User: The target is a coenzyme PQQ synthesis D family protein from Clostridium, possibly just one domain of it: MKKKECNKKDNINKKANYNFLLYVPEIKYNNWKVVDNKVVIYFEVKDPVKRFIGWLYKTSPSCDITFDELCTKAWLLIDGKRCVYDIAKIMAKECNESIDSSIHRVVPYIHHIAKKGWISFKEVKKVS

The starting binder is this nanobody: EVQLVESGGGLVQAGGSLRLSCVASGINLRSYALAWYRQPPGNERDWVATIGNTLTLYADSVKGRFTVSRDNAKNTLYLQMNSLEPEDTATYYCWDKKRRIWGQGTLVTVSS

Structure prediction before any mutation:
């Protein structure tokens, strides 16, 4: 069963992940809610065929994606102040796991939602 | 117009308890993520807690001592603070994550 949920095998490069860990994410996409303790992202179907079919059947062509509990927690921790590493530290404690294990889950998730355009990065946090 | 108003701050001795309130007007708090932040004197705002519906997340420094909750009927966010320490002294702010709206803050002072 092949799923591309966390892009685990795409983030093996530790040095590239180190630089990304200092980025400070900020939620950019506003069409979301918390329903039954899970983040739900709402967006329009842009496929012209699906939009035409919705018009024909008098239905609204829309989609949503519901985050699982871990992705919901990570999303809610995005505040434009803490960097990706800070999010991973909090998630490690929430899941009672090592920081390395948390980074392996959090980095692909953040990268994925950035690629979707749902977040942006303000600046790189300084390492002290 | 959307406003968040904190109250319940004050002076308390170490080991004591306080309950902060954040009343929202102009919005319905249901289905939104809300958070508490605090700003110690001379420092930046630090995250304290976040609540979705009933899902809660806490900073390590307050976990087990603070409880965030909400009353949707009163459109109010609460922060119950127990076992207060002098390091908890700060101005406490509530924050609406979706709208990026801050309250004006309420000062909590914990004496040793």
């Amino acid at each position: 069963m092949k799923k591309k949920e966390c892009n685990k095998k795409d983030n093996i490069n530790k040095k590239a992940n180190y630089n990304f860990l200092l980025y400070v994410p900020e939620i950019k996409y506003n069409n979301w809610k918390v329903v039954d303790n899970k983040v739900v992202i709402y967006f329009e179907v842009k496929d012209p065929v699906k939009r035409f079919i919705g018009w024909l059947y008098k239905t609204s062509p829309s989609c949503d994606i519901t985050f699982d509990e871990l992705c919901t927690k990570a999303w809610l921790l995005i505040d434009g102040k803490r960097c990706v590493y800070d999010i991973a530290k909090i998630m490690a404690k929430e899941c009672n796991e090592s920081i390395d294990s948390s980074i392996h889950r959090v980095v692909p998730y953040i990268h994925h939602i950035a690629k979707k355009g749902w977040i942006s990065f303000k600046e790189v946090k300084k390492v002290s | 117009e959307v406003q968040l108003v904190e109250s319940g701050g004050g002076l308390v001795q170490a080991g004591g308890s306080l309950r902060l309130s954040c009343v929202a007007s102009g919005i319905n708090l249901r289905s939104y993520a809300l958070a508490w932040y605090r700003q110690p004197p001379g420092n930046e705002r630090d995250w304290v807690a976040t609540i979705g519906n009933t899902l809660t997340l806490y900073a390590d420094s307050v976990k087990g001592r603070f409880t965030v909750s909400r009353d949707n009927a009163k459109n109010t966010l609460y922060l119950q603070m127990n076992s207060l320490e002098p390091e908890d002294t700060a101005t406490y702010y509530c924050w609406d994550k979706k709208r990026r709206i801050w309250g004006q803050g309420t000062l909590v002072t914990v004496s040793s």

Where do they meet, numbering each chain sequentially rather than by an antibody scheme?

Model: The site joins the target's strand residues Trp32 to Val34 and loop residue Asn37 to a helical surface bearing Lys73, Leu76, Leu77 and Glu94. The binder's CDR1 lies along the strand, CDR2 reaches from Asn37 to the helices, and CDR3 sits by Trp32 and Leu76, with the framework adding further contacts. All structures and binding effects described here come from prediction, and none has been measured.

User: What does glutamine in place of the binder's Ala33 do?

Model: It is computed to be strongly unfavorable. Ala33, in CDR1, rests against the target's Trp32, and with glutamine no reliable binding arrangement emerges. There is probably too little room for a longer, polar side chain.

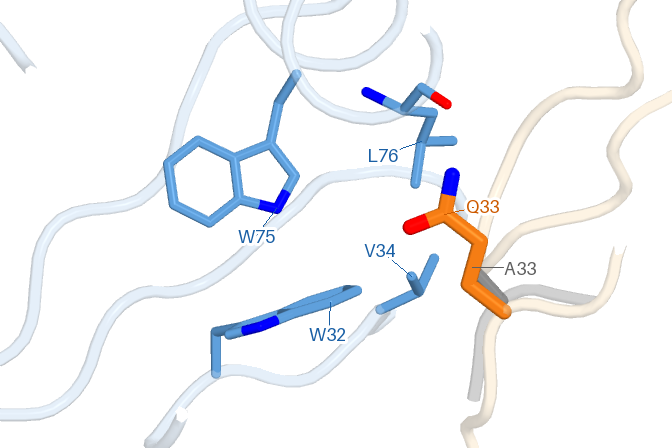
Glutamine (orange) in place of Ala33 (gray), overlaid on the baseline pose, with target Trp32, Val34, Trp75 and Leu76 in blue. Throughout, dashed lines are the polar contacts of just the one model drawn; the text follows the consensus of the predictions, so the two can differ.

User: And tyrosine in place of Lys97, in CDR3?

Model: The predicted effect is strongly negative. Lysine lies against the target's Ile27, Trp32 and Leu76 and hydrogen-bonds to the backbone of Leu76 and Ile78. Tyrosine loses the Ile27 contact and the Ile78 bond, and the binder's Lys98 loses its bond to Trp32. A new contact between binder Thr50 and target Leu76 apparently cannot compensate.

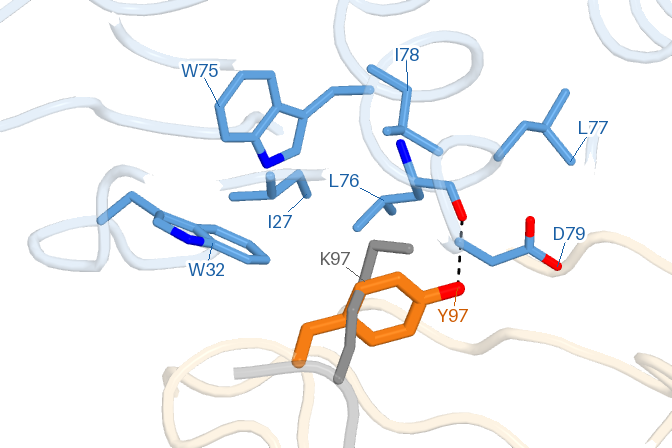
Tyrosine in place of Lys97, with target Ile27, Trp32, Leu76 and Ile78.

User: What about phenylalanine in place of Leu57, in CDR2?

Model: This candidate is computed to be unfavorable. Leucine touches the target's Lys73, Leu77 and Glu94, and phenylalanine keeps these while also reaching Leu76. The contacts alone do not explain the setback, though a rigid ring may fit less comfortably.

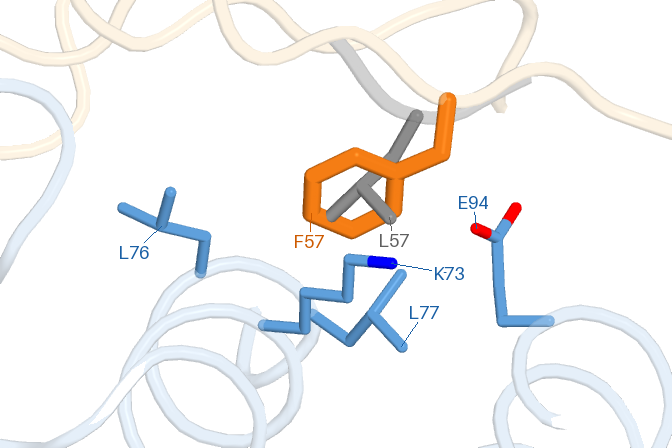
Phenylalanine in place of Leu57, with target Lys73, Leu76, Leu77 and Glu94.

User: How does lysine in place of that same Leu57 fare?

Model: Its predicted effect is strongly negative. The candidate has no dependable pose, so its contacts are unknown. A positive charge plausibly sits poorly between the target's Lys73 and nonpolar Leu77, even with Glu94 nearby.

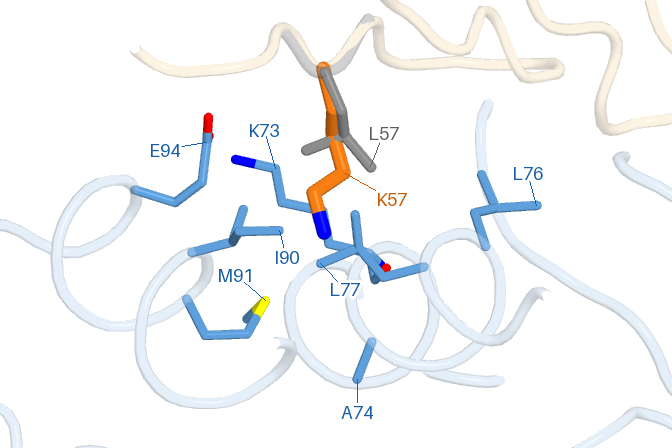
Lysine in place of Leu57, overlaid on the baseline pose beside target Lys73, Leu77 and Glu94.

User: What happens with leucine in place of the binder's Ala33?

Model: Leucine is computed to be highly unfavorable. Alanine's contact with target Trp32 gives way to an uncertain placement of the whole binder. Since polar and nonpolar replacements both do badly, size is the likelier problem.

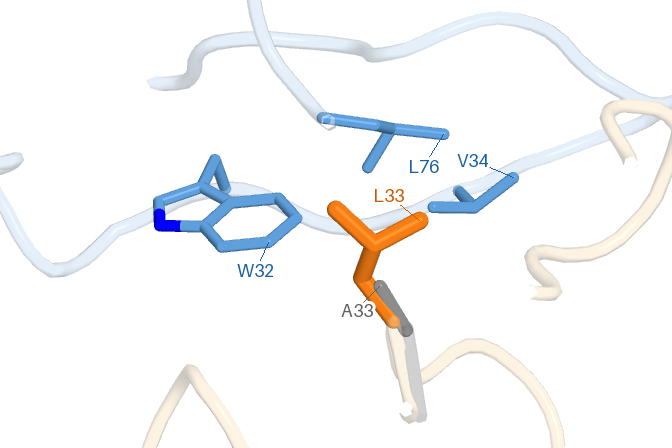
Leucine in place of Ala33, overlaid on the baseline pose beside target Trp32, Val34 and Leu76.

User: And glycine in place of Leu55, in CDR2?

Model: A large negative effect is predicted. Leu55 leans on the target's Asn37 and Lys73, and its backbone hydrogen-bonds to Asn37. With glycine the binder cannot be placed reliably, perhaps because removing the side chain both costs packing and loosens the loop.

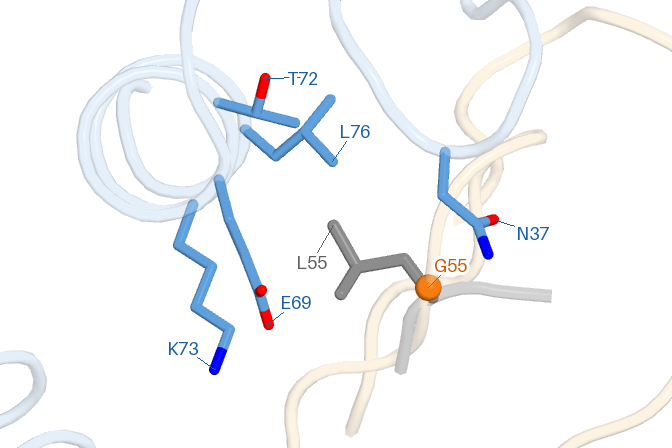
Glycine in place of Leu55, overlaid on the baseline pose beside target Asn37 and Lys73.

User: What about glutamate in place of the binder's Leu57?

Model: That edit is computed to be strongly unfavorable. No trustworthy pose remains to compare with leucine's contacts at target Lys73, Leu77 and Glu94. Both charges fare badly here, suggesting that this patch prefers a nonpolar partner despite its charged residues.

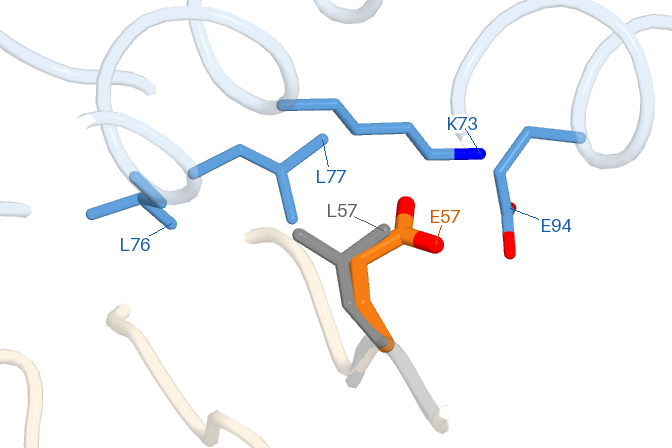
Glutamate in place of Leu57, overlaid on the baseline pose beside target Lys73, Leu77 and Glu94.

User: What does tyrosine in place of Lys98 do in CDR3?

Model: The predicted effect is negative, and large. Lys98 hydrogen-bonds to the backbone of target Trp32, and tyrosine trades that bond for contact with Asn30. The binder's Tyr32 also gains target Lys33, while its Lys97 loses target Ile27. The ring may be displacing CDR3.

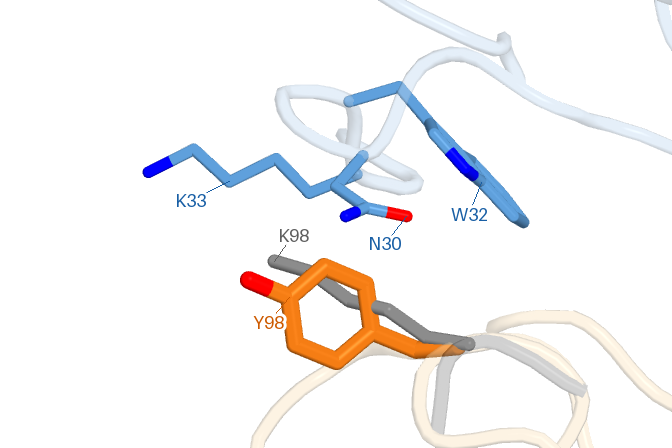
Tyrosine in place of Lys98, with target Asn30, Trp32 and Lys33.

User: And histidine in place of the binder's Lys97?

Model: It is computed to be about neutral, so the starting design remains the baseline. Histidine preserves lysine's contacts with target Ile27, Trp32 and Leu76 and its bonds to the Leu76 and Ile78 backbone, while binder Ala33 gains contact with Leu76. Set beside tyrosine, this suggests that the hydrogen-bonding pattern matters more than lysine itself.

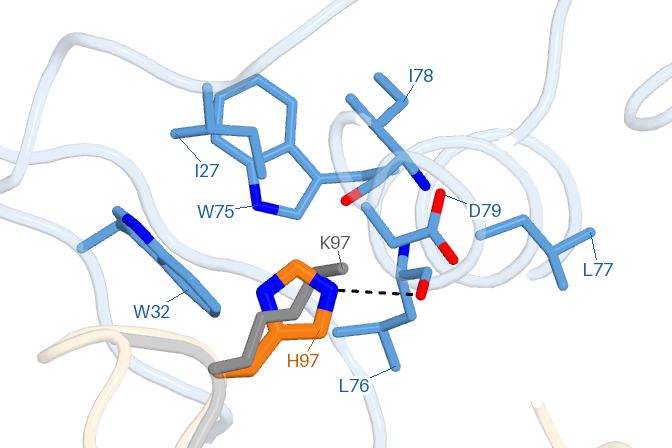
Histidine in place of Lys97, with target Ile27, Trp32, Leu76 and Ile78.

User: How about glycine in place of Asn53, in CDR2?

Model: The predicted effect is positive, and this candidate becomes the baseline. Asparagine touches target Val34 and hydrogen-bonds to the backbone of Asp36 and Asn37. Glycine only grazes them, and binder Leu55 stops resting on Asn37. Lost contacts do not explain a gain, but glycine may let the loop turn with less strain.

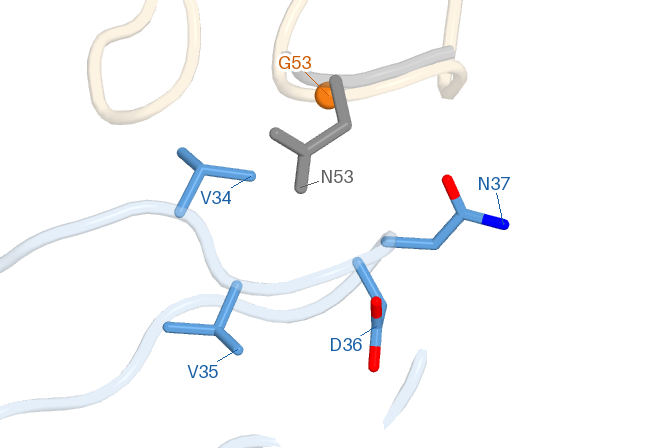
Glycine in place of Asn53, with target Val34, Asp36 and Asn37.

User: What about leucine in place of the neighboring Gly52?

Model: Against the new baseline, it is computed to be unfavorable. Glycine skims the target's Val34, Asp36, Asn37 and Leu76, whereas leucine presses against Val34, Asn37 and Leu76. Binder Thr50 and Lys97 gain contacts with target Leu76 and Trp75, respectively, but binder Ser31 and Ala33 lose theirs with Lys33 and Trp32. Filling this space may come at CDR1's expense.

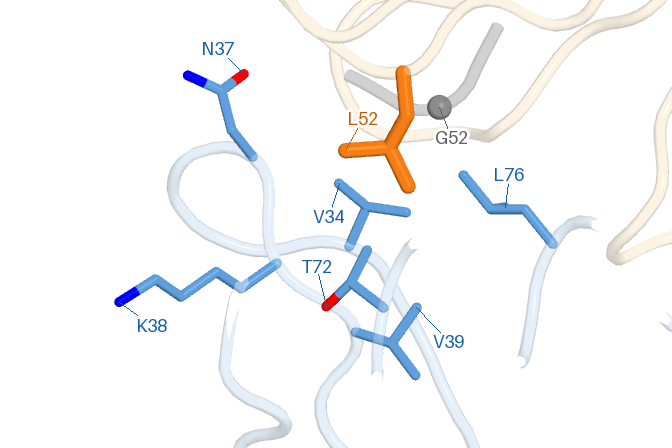
Leucine in place of Gly52, with target Val34, Asn37 and Leu76.

User: And lysine in place of Arg100, in CDR3?

Model: Essentially no change is predicted, and arginine stays. In the current baseline it forms a salt bridge with target Glu26. Lysine, also positive, keeps the bridge and adds a hydrogen bond to the backbone of target Ile27, without evident benefit.

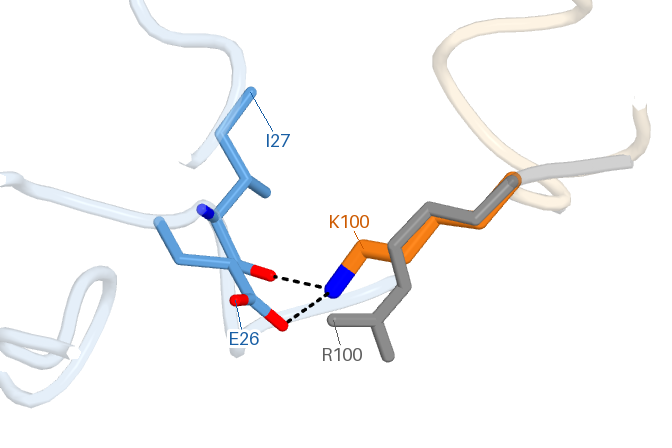
Lysine in place of Arg100, with target Glu26 and Ile27.

User: What does asparagine in place of that Arg100 do?

Model: This too is computed to be neutral, leaving the baseline alone. Asparagine gives up the bridge to target Glu26 and finds no lasting partner, while binder Leu55 regains contact with target Asn37. The bridge therefore seems dispensable.

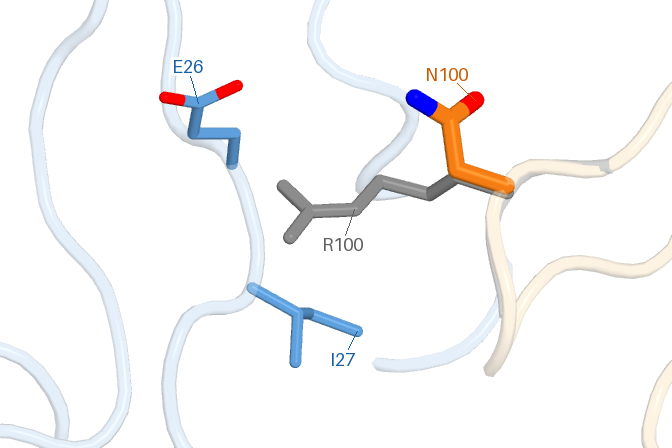
Asparagine in place of Arg100, with target Glu26 and Ile27.

User: How does asparagine in place of the binder's Lys98 fare?

Model: It is computed to be favorable, and joins Gly53 in the baseline. Lysine at this stage touches target Trp32 and bonds to the backbone of Asn30 and Trp32; asparagine keeps only the Trp32 interactions. Binder Arg100 gains a hydrogen bond to Asn30, and binder Trp95 loses contact with target Asp79. Tyrosine also removes the charge, so a compact polar side chain may be what helps.

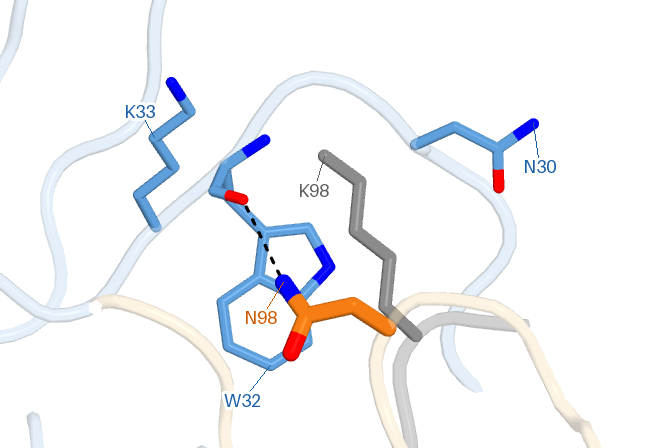
Asparagine in place of Lys98, with target Asn30, Trp32 and Lys33.

User: And asparagine in place of Ser31, in CDR1?

Model: The predicted effect is negligible, so serine stays. Either residue lies against target Lys33 and makes a main-chain hydrogen bond with the backbone of Val34, a bond that needs no particular side chain.

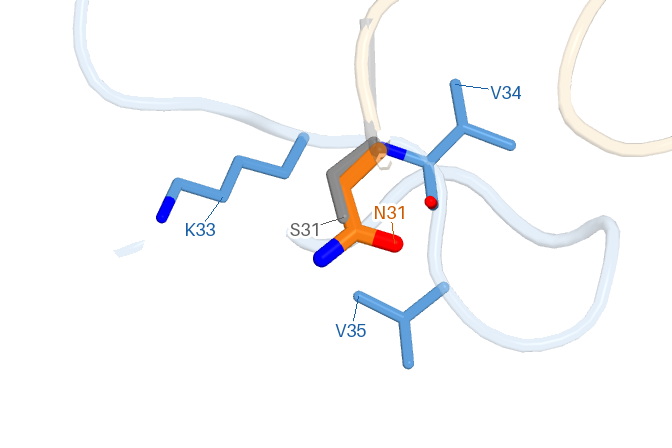
Asparagine in place of Ser31, with target Lys33, Val34 and Val35.

User: What about serine in place of the binder's Gly52?

Model: Serine is computed to be strongly unfavorable. It settles against target Val34 and Leu76, which glycine only brushes, so the contacts offer no clear cause. With small serine and bulky leucine both disfavored, CDR2 may need a backbone shape that glycine adopts most easily.

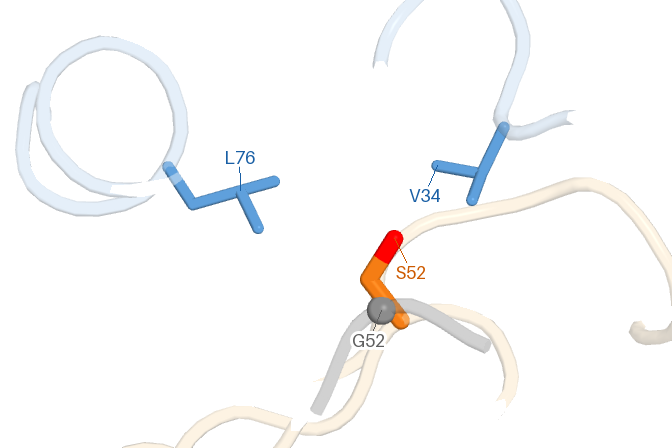
Serine in place of Gly52, with target Val34 and Leu76.

User: What happens with leucine in place of Tyr32, in CDR1?

Model: The prediction is about neutral, and tyrosine is kept. Its ring rests on target Lys33, whereas leucine makes only glancing contact with target Val34. The ring's contact appears to contribute little.

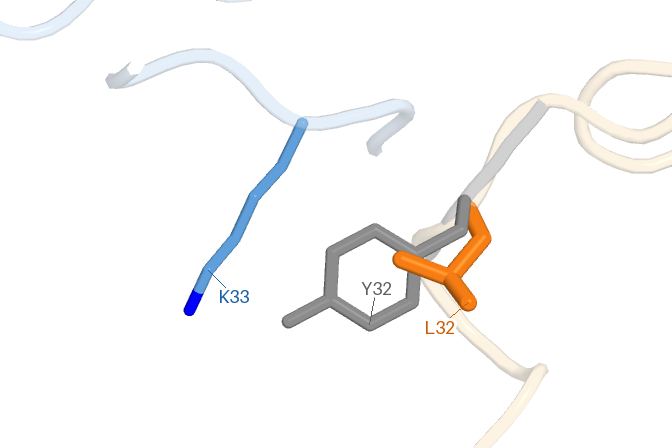
Leucine in place of Tyr32, with target Lys33.

User: And isoleucine in place of Arg30, in CDR1?

Model: It is computed to make no real difference, and the baseline holds. Neither side chain engages the target consistently, which probably explains why exchanging a charge for a hydrocarbon is tolerated.

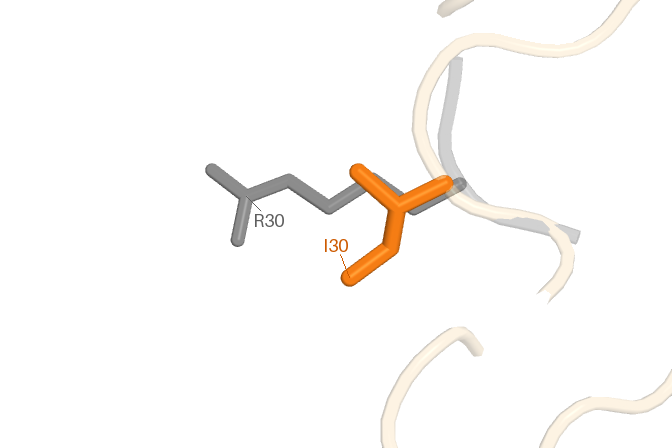
Isoleucine in place of Arg30, with no target residue near enough to draw.

User: Which design comes out best overall?

Model: The best carries glycine in place of Asn53 and asparagine in place of Lys98, and its predicted complex is a confident one. It is computed to be far more favorable than the start, and reads: EVQLVESGGGLVQAGGSLRLSCVASGINLRSYALAWYRQPPGNERDWVATIGGTLTLYADSVKGRFTVSRDNAKNTLYLQMNSLEPEDTATYYCWDKNRRIWGQGTLVTVSS

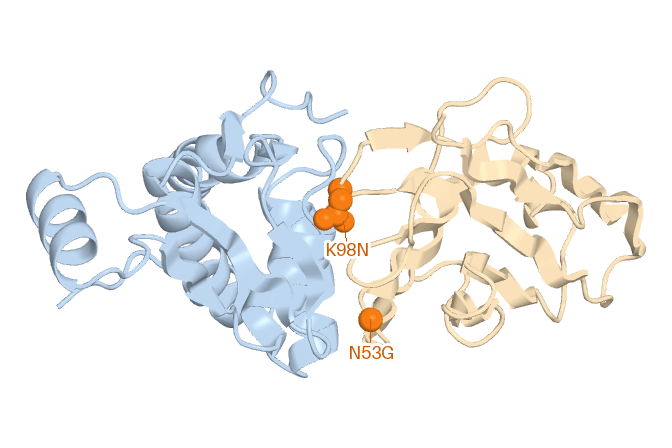
The whole final complex, with the target pale blue, the binder pale orange and the side chains that differ from the start as orange spheres.

User: What does this target want from a binder?

Model: The predictions favor a close fit around the target's Trp32, Val34 and Leu76, with small alanine at binder position 33 and glycine at 52 and 53. They favor leucine at 55 and 57, facing the target's Lys73 helix. In CDR3, they favor lysine or histidine at 97, bonding to the backbone of target Leu76 and Ile78, and compact, polar asparagine at 98, bonding to that of Trp32.

The modelled framework also takes part, although no edit tests it. The binder's Trp47 lies against target Leu77, Arg82 and Ile90, its Tyr37 hydrogen-bonds to Asp79, and its Asp60 and Lys63 form salt bridges with Lys93 and Glu94, respectively. Binder positions 30, 31, 32 and 100 tolerate the replacements tried.

The predictions argue against larger residues at binder positions 33 and 52, stripping the side chain from 55, a charge or an aromatic ring at 57, and tyrosine at 97 or 98. Added contact alone is a poor guide to predicted binding at this site.